The target is a Jiaodavirus protein annotated as containing an adenine-specific DNA methylase domain. The site spans its C-terminal strand, a helix and the neighbouring loops. All structures and binding effects here are computed, not measured.

The target sequence: MKLDNHRESEQISRERQLETDEIFTNKYCCNLMISMLKEEDFYPGKTFLEPSAGDGNLVEAVLRQKLKYCTPTEAIKDIFAIEYMKDNYDFLCNRVLNIIGDTPEHRNIVMNNFAYANTIDQTDTSEGRKYPEWMPDYVKPMNESGNLDFFFE

The starting design, an 86-residue minibinder: MKNPVVRYKSKRNGEDLYFLVRRHLEDDTYTVVIQRKEGDEYEELERVDFDTFEDAGIFLSENSDMDRTELIAIFSLLLKFPRRRR

This is the structural model for those sequences.
């Protein structure tokens, strides 16, 4: 496995989307993460959660692999995503619907399985953020533990 | 400098443990700490450093019941941040 060929000096975050190396690094990271999965991880009924989906690069990569083994409906039923930024969330939903076909059934599955939400602070209901029942119990009030904590230190 | 950290609950030999994964943005290396929760505190059981997220992932898979999709979720969160140099 190779990562080194595509690294560059770090830049301020807003340049990530516009620079060729950032775009290439994102593809490389997605390819590496997909390579950690096996064929059977893409069969119908095998679920996938992307807790920080962004505009959907990894979600799309997983979806396209699942489509080799699944109908579009089967594939999207298994995929769950969380995105904090509304514009990224809207882009993600449209991106997926463009791939699988924008039908009332598919739109309903996406609306149930893709959350505009704050993975880290699930008490944050600002700007219409909502927390479906499948939301992982990642962040808890002090004195409780969840399955996943994310923080900086 | 603050580094992104994930702490993930998983089983090892039937015991619920917490796997803390820190990505060091300065040099893109990883530290995995296996912890036991005692009340409100985390007791460090083991600490290992890795040069790559792939090696950290192999260690996690060998030392826990994490499946591959749980590993992807962990590294999806950690890899959203650009590497930084001093």
């Amino acid at each position: 496995m190779k990562l080194d060929n595509h690294r560059e000096s770090e830049q301020i975050s807003r340049e990530r989307q516009l620079e060729t190396d950032e775009i290439f690094t994102n593809k490389y990271c997605c390819n590496l993460m997909i390579s950690m999965l096996k064929e059977e991880d893409f069969y119908p009924g095998k679920t996938f959660l992307e807790p920080s989906a962004g505009d959907g690069n990894l979600v799309e990569a997983v979806l396209r692999q699942k489509l080799k083994y699944c109908t579009p409906t089967e594939a999207i039923k298994d995929i769950f995503a969380i995105e904090y930024m509304k514009d990224n969330y809207d882009f993600l939903c449209n991106r997926v619907l463009n791939i699988i076909g924008d039908t009332p059934e598919h739109r309903n599955i996406v609306m149930n399985n893709f959350a505009y939400a704050n993975t880290i602070d699930q008490t944050d209901t600002s700007e219409g953020r909502k927390y479906p029942e499948w939301m992982p119990d990642y962040v808890k009030p002090m004195n409780e533990s969840g399955n996943l904590d994310f923080f900086f230190e | 400098m603050k580094n992104p950290v994930v702490r993930y609950k998983s089983k090892r030999n039937g015991e619920d443990l917490y796997f803390l994964v820190r990505r060091h943005l300065e040099d893109d290396t990883y530290t995995v700490v296996i912890q036991r929760k005692e009340g409100d505190e985390y007791e460090e059981l083991e600490r290992v450093d890795f040069d790559t997220f792939e090696d950290a992932g192999i260690f996690l898979s060998e030392n826990s019941d994490m499946d591959r999709t749980e590993l992807i979720a962990i590294f999806s969160l950690l890899l959203k941040f650009p590497r930084r140099r001093r």

The binder's first strand pairs with the target's N147–E153, while its second helix lies against target M33, M36, L37 and P51. Each round makes substitutions in the parent, the best design so far.

## Round 1: V5K

Is V5K predicted to harm or help the complex?

Result: Neither; it is roughly neutral. Binder V5, in the first strand, makes a backbone hydrogen bond with target F151 and packs against F151 and E153. Lysine keeps all this and adds a salt bridge to E153, to no evident benefit. V5 stays.

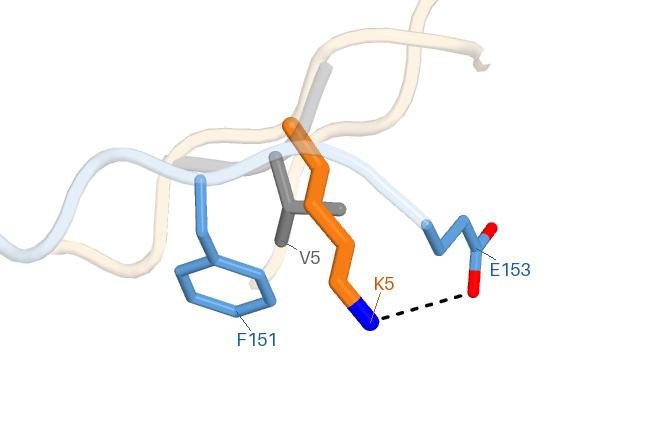
V5K beside target F151 and E153, with the old side chain gray, the new one orange and target residues blue. These views use one predicted model apiece and draw its polar contacts as dashes; some don't hold up in repeat predictions, and the text doesn't count them.

## Round 2: D40S

Is predicted binding diminished in the D40S variant?

Result: No, it is about the same. Neither aspartate nor serine at this loop position makes a lasting contact with the target. D40 stays.

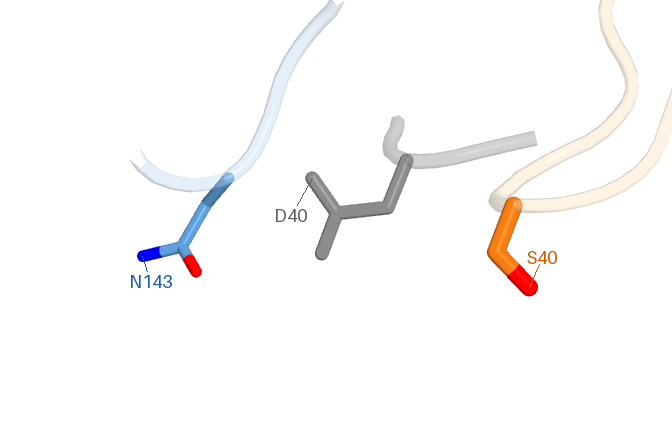
D40S, shown with target N143.

## Round 3: F81A

What does F81A do to the modelled strength of the complex?

Result: It strengthens it greatly. Binder F81, in the loop after the second helix, packs against target F150 and F152. Alanine makes no steady contact at this stage, and the binder shifts position. The bulky ring may have been obstructing a better fit. This variant becomes the parent.

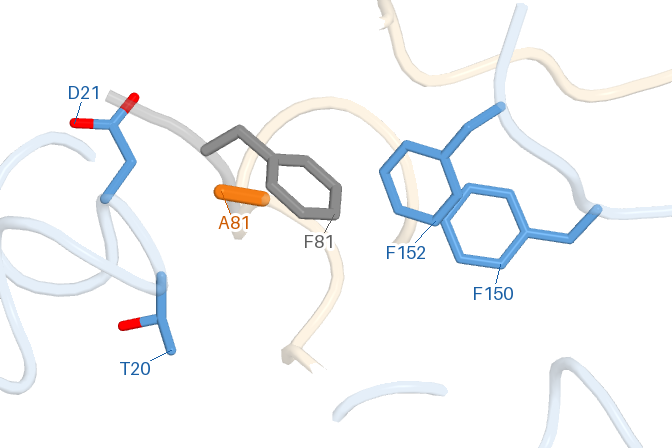
F81A with target T20, D21, F150 and F152.

## Round 4: E54D

Should we expect E54D to boost binding?

Result: No, expect a decline. Binder E54, in the first helix, only grazes target L32. The shorter aspartate meets target K2 instead as the binder moves, and binder F53 picks up target M36. These contacts don't explain the loss. The parent stands.

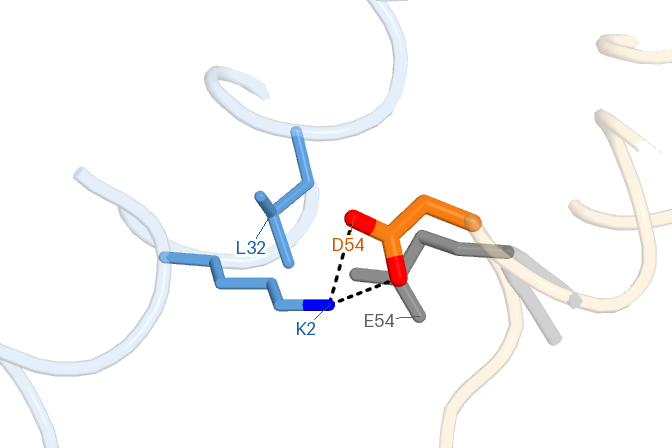
E54D with target K2 and L32.

## Round 5: R7K

Is R7K predicted to bind more strongly, more weakly or the same?

Result: About the same. Lysine trades arginine's packing on target F151 for M142 as the pose shifts. The first strand's backbone hydrogen bond to target D149 survives, which may be what matters. R7 stays.

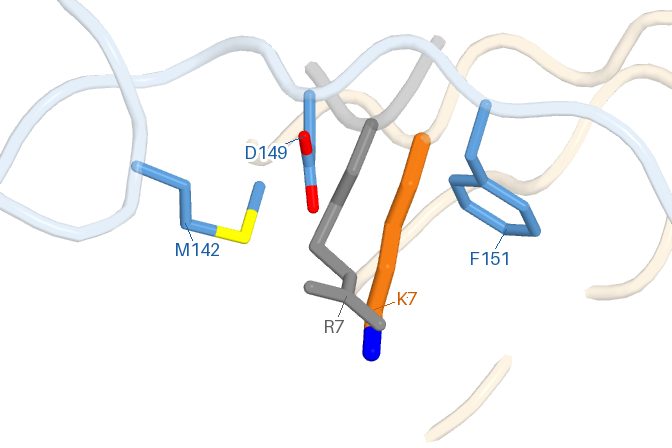
R7K with target M142, D149 and F151.

## Round 6: L79E

In the model, is L79E harmful or helpful?

Result: Very harmful. Binder L79, in the second helix, packs against target C29 and M33; glutamate holds on to neither. The binder shifts, and its R68, I72 and A73 lose contacts with target E40, M36 and P51, respectively. A charge probably suits this nonpolar patch poorly. L79 stays.

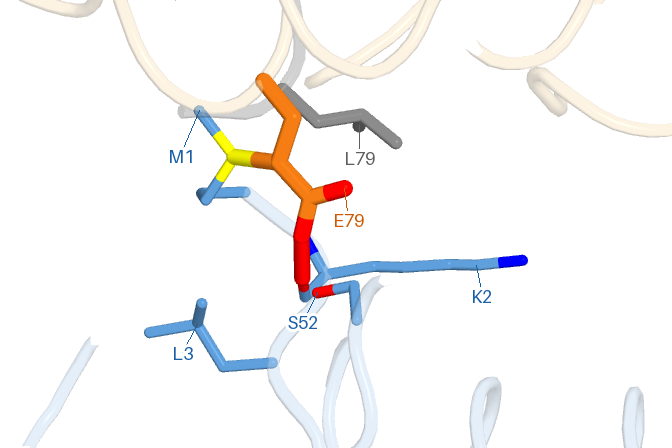
L79E, with the old binder overlaid on the new pose, beside target M1, K2, L3 and S52.

## Round 7: R84F

Does R84F diminish computed binding?

Result: No, it enhances it. Binder R84, in the C-terminal loop, has no lasting partner. Phenylalanine packs against target S52 and I120, and binder R85 gains contact with target F152. The ring plausibly anchors the tail on nonpolar surface. R84F is carried forward.

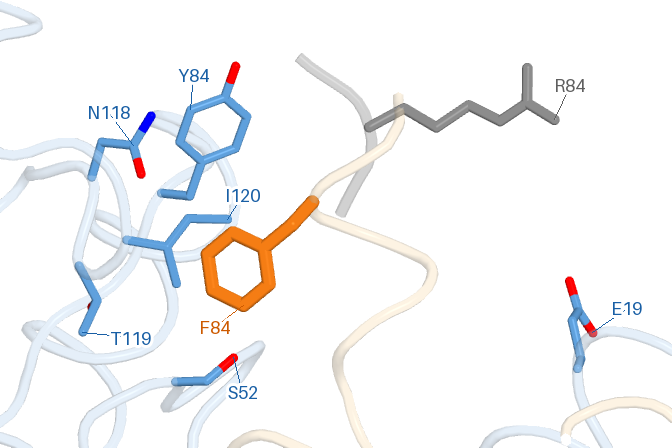
R84F with target S52, Y84, T119 and I120.

## Round 8: Y8F

What does Y8F do to the complex's predicted strength?

Result: It strengthens it. Binder Y8, in the first strand, packs against target N147 and L148. Without the hydroxyl, the ring only brushes those residues and M142, and binder L77 loses target L148. The contacts offer no clear reason for the gain. Y8F joins the parent.

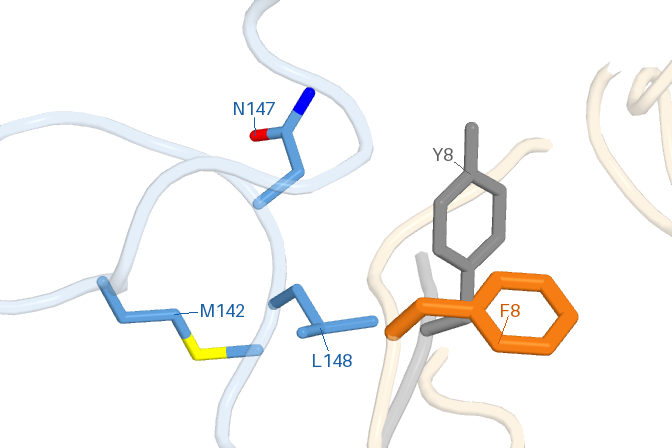
Y8F with target M142, N147 and L148.

## Round 9: A73F

Should we expect a boost in binding from A73F?

Result: No, a decline is likely. Binder A73, in the second helix, sits against target P51 and Y138. Phenylalanine keeps both and reaches L49, but binder L77 loses target F150. The larger side chain may wedge the helix out of place. A73 stays.

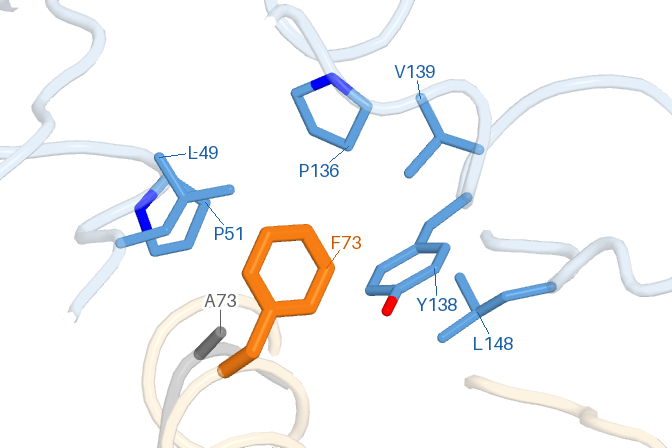
A73F with target L49, P51, Y138 and L148.

## Round 10: A81S

Where does the prediction put A81S: stronger, weaker or unchanged?

Result: Weaker. In the current parent, binder A81 rests against target F150 and F152; serine keeps only F152. Taken with round 3, this suggests the spot suits something both small and nonpolar. A81 stays.

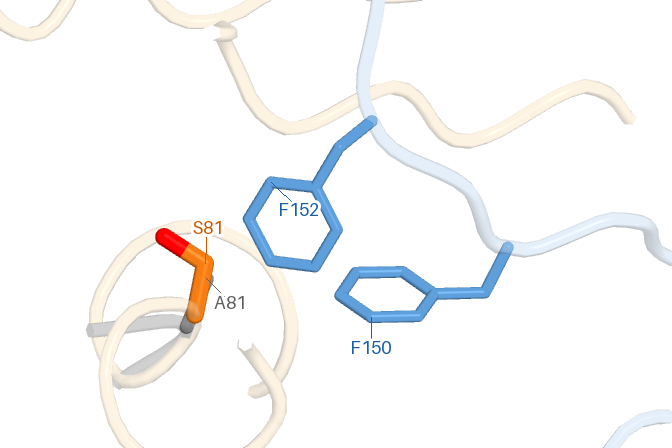
A81S with target F150 and F152.

## Round 11: R7I+F53V+I74V+R85E

Is R7I+F53V+I74V+R85E computed to harm or help the complex?

Result: It does serious harm. In the first helix, binder F53 covers target C29, L32, M33 and M36, whereas valine merely grazes L32. In the second, I74V loosens the contact with target L148. R7I keeps the backbone bond to target D149 while swapping M142 for F151, and R85E still packs on target F152. Lost hydrophobic packing is a plausible cause, but no single substitution can be blamed. None is kept.

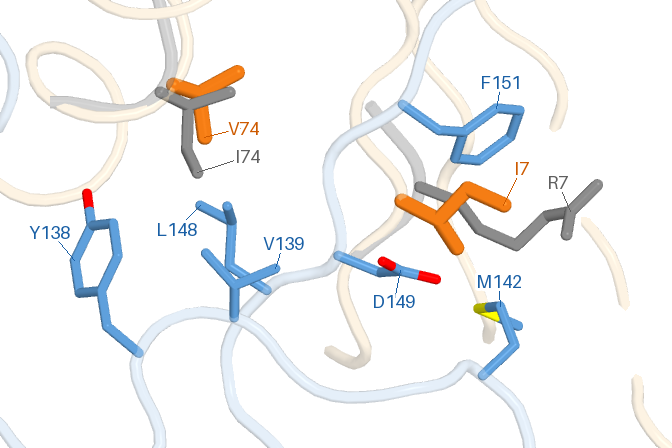
R7I and I74V with target M142, L148, D149 and F151.

## Round 12: R68T+E70W+I72D+R83K

Is modelled binding diminished by R68T+E70W+I72D+R83K?

Result: Yes, sharply. In the second helix, R68T gives up salt bridges to target E40 and D41. I72D loses target L37 and F48 and puts a charge against M33 and M36. E70W still packs on target Y138, and R83K, in the tail, keeps its hydrogen bond to target S52 and salt bridge to target E83. Aspartate among nonpolar residues looks costly, though it is not tested alone. The parent stands.

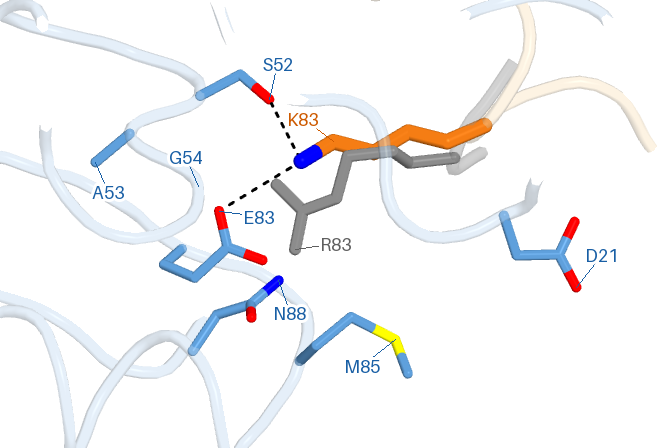
R83K with target D21, S52 and E83.

## Round 13: K2Y

What is K2Y predicted to do to the strength of the complex?

Result: Weaken it. Lysine and tyrosine at the binder's N-terminus both pack against target F152 and E153, so the contacts leave this unexplained. Losing a positive charge near the acidic E153 is one possibility. Binder K2 stays.

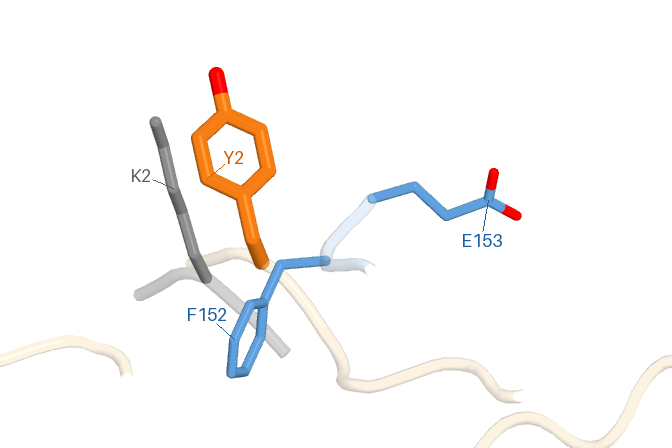
K2Y with target F152 and E153.

## Round 14: D28G+E54D+S61A+P82G

Should we expect D28G+E54D+S61A+P82G to boost binding?

Result: Yes, a boost is likely. Binder positions 28 (third strand) and 61 (first helix) have no steady target contact before or after. E54D adds target L32 to its packing on M36, and P82G, in the tail, grazes target E22 as well as D21.

Elsewhere, binder T69 gains target L37 and binder K80 gains a hydrogen bond to the backbone of target A53, while binder R68 loses its salt bridges to target E40 and D41. Credit cannot be divided, and E54D alone was unfavourable in an earlier parent. All four are carried forward.

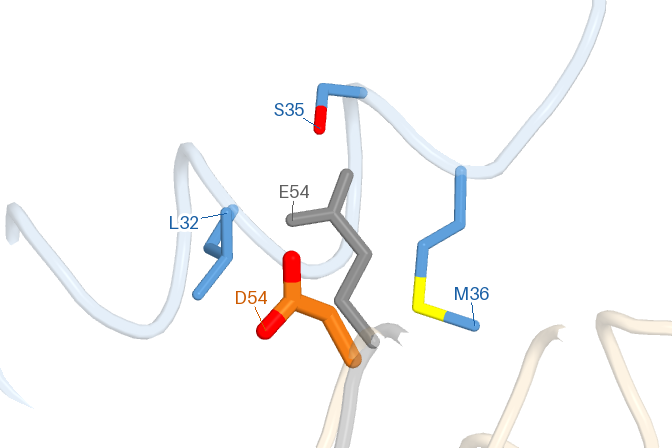
E54D with target L32, S35 and M36.

## Round 15: E70F

Does E70F come out as a stronger, weaker or unchanged predicted binder?

Result: Weaker. Binder E70, in the second helix, packs on target Y138, but phenylalanine only skims target L148. Binder M66 also loses Y138, and binder K9 loses its backbone bond to target N147. The ring may unsettle this end of the paired strands. E70 stays.

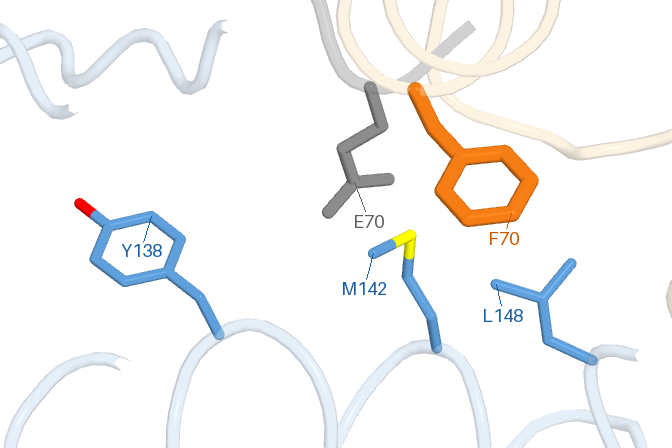
E70F with target Y138, M142 and L148.

## Round 16: T69Y

Is T69Y harmful or helpful to the modelled complex?

Result: Harmful. Binder T69, in the second helix, packs on target L37. Tyrosine also reaches target D41, T47 and F48 and hydrogen-bonds to D41's backbone. However, binder M66 and E70 lose target Y138, and binder R68 ends up near the like-charged target K38. These changes may outweigh the new packing. T69 stays.

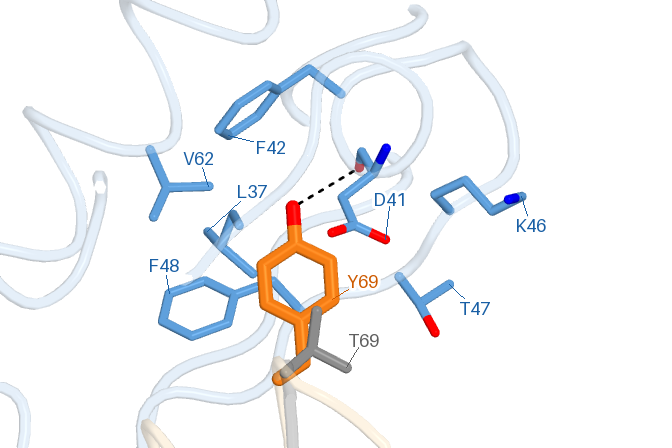
T69Y with target L37, D41, T47 and F48.

## Round 17: R23N

Is predicted binding diminished in the R23N variant?

Result: Yes, it is diminished. Binder R23, in the second strand, hydrogen-bonds to the backbone of target D21. Asparagine has no steady contact, probably because it is too short, and packing reshuffles along the first strand. R23 stays.

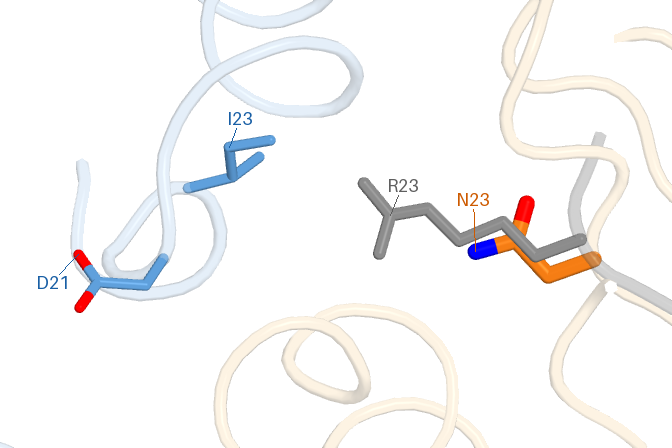
R23N with target D21 and I23.

## Round 18: G82N

What does G82N do to the computed strength of the complex?

Result: Nothing notable. Glycine in the binder's tail lightly touches target D21 and E22, and asparagine just E22. This marginal position seems to tolerate either. G82 stays.

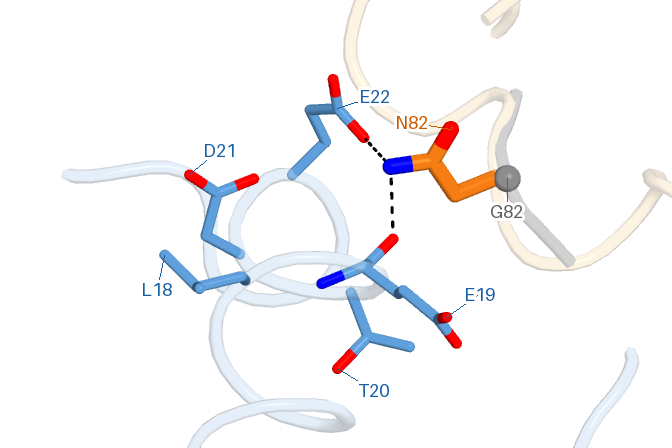
G82N with target T20, D21 and E22.

## What the target wants

The best design is the parent from round 14, carrying Y8F+D28G+E54D+S61A+F81A+P82G+R84F. It is predicted to bind far better than the start, with a confidently modelled interface.

Its sequence: MKNPVVRFKSKRNGEDLYFLVRRHLEDGTYTVVIQRKEGDEYEELERVDFDTFDDAGIFLAENSDMDRTELIAIFSLLLKAGRFRR

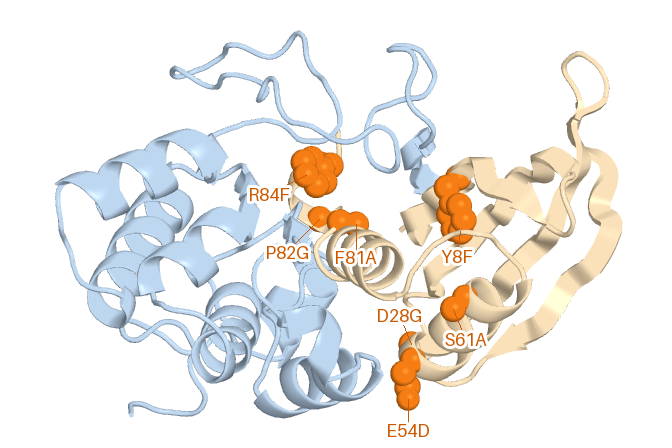
The final complex, with the target pale blue, the binder pale orange and side chains that differ from the start as orange spheres.

The predictions favor a binder that pairs backbone to backbone with target N147–E153, through binder positions 3, 5, 7 and 9. Lysine is tolerated at 5 and 7, and phenylalanine beats tyrosine at 8.

They also favor hydrophobic side chains against the target's helix around L32, M33 and M36. Binder L79 has direct support, while F53 and I72 were only changed in groups. Small residues suit the tight spots: binder A73 against target P51 and Y138, and binder A81 against target F150 and F152. An aromatic pays off at binder position 84, which ends up against target Y84, I120, F150 and F152.

Polar contacts complete the modelled interface. Binder S76 and K80 engage target E50, binder R83 pairs with target E22 and E83, and binder R23 reaches the backbone of target D21. Lysine is preferred to tyrosine at binder position 2.

The predictions argue against charges on the hydrophobic face, serine at 81, and aromatic rings at 69, 70, 73 or 81, even where a ring makes more contacts.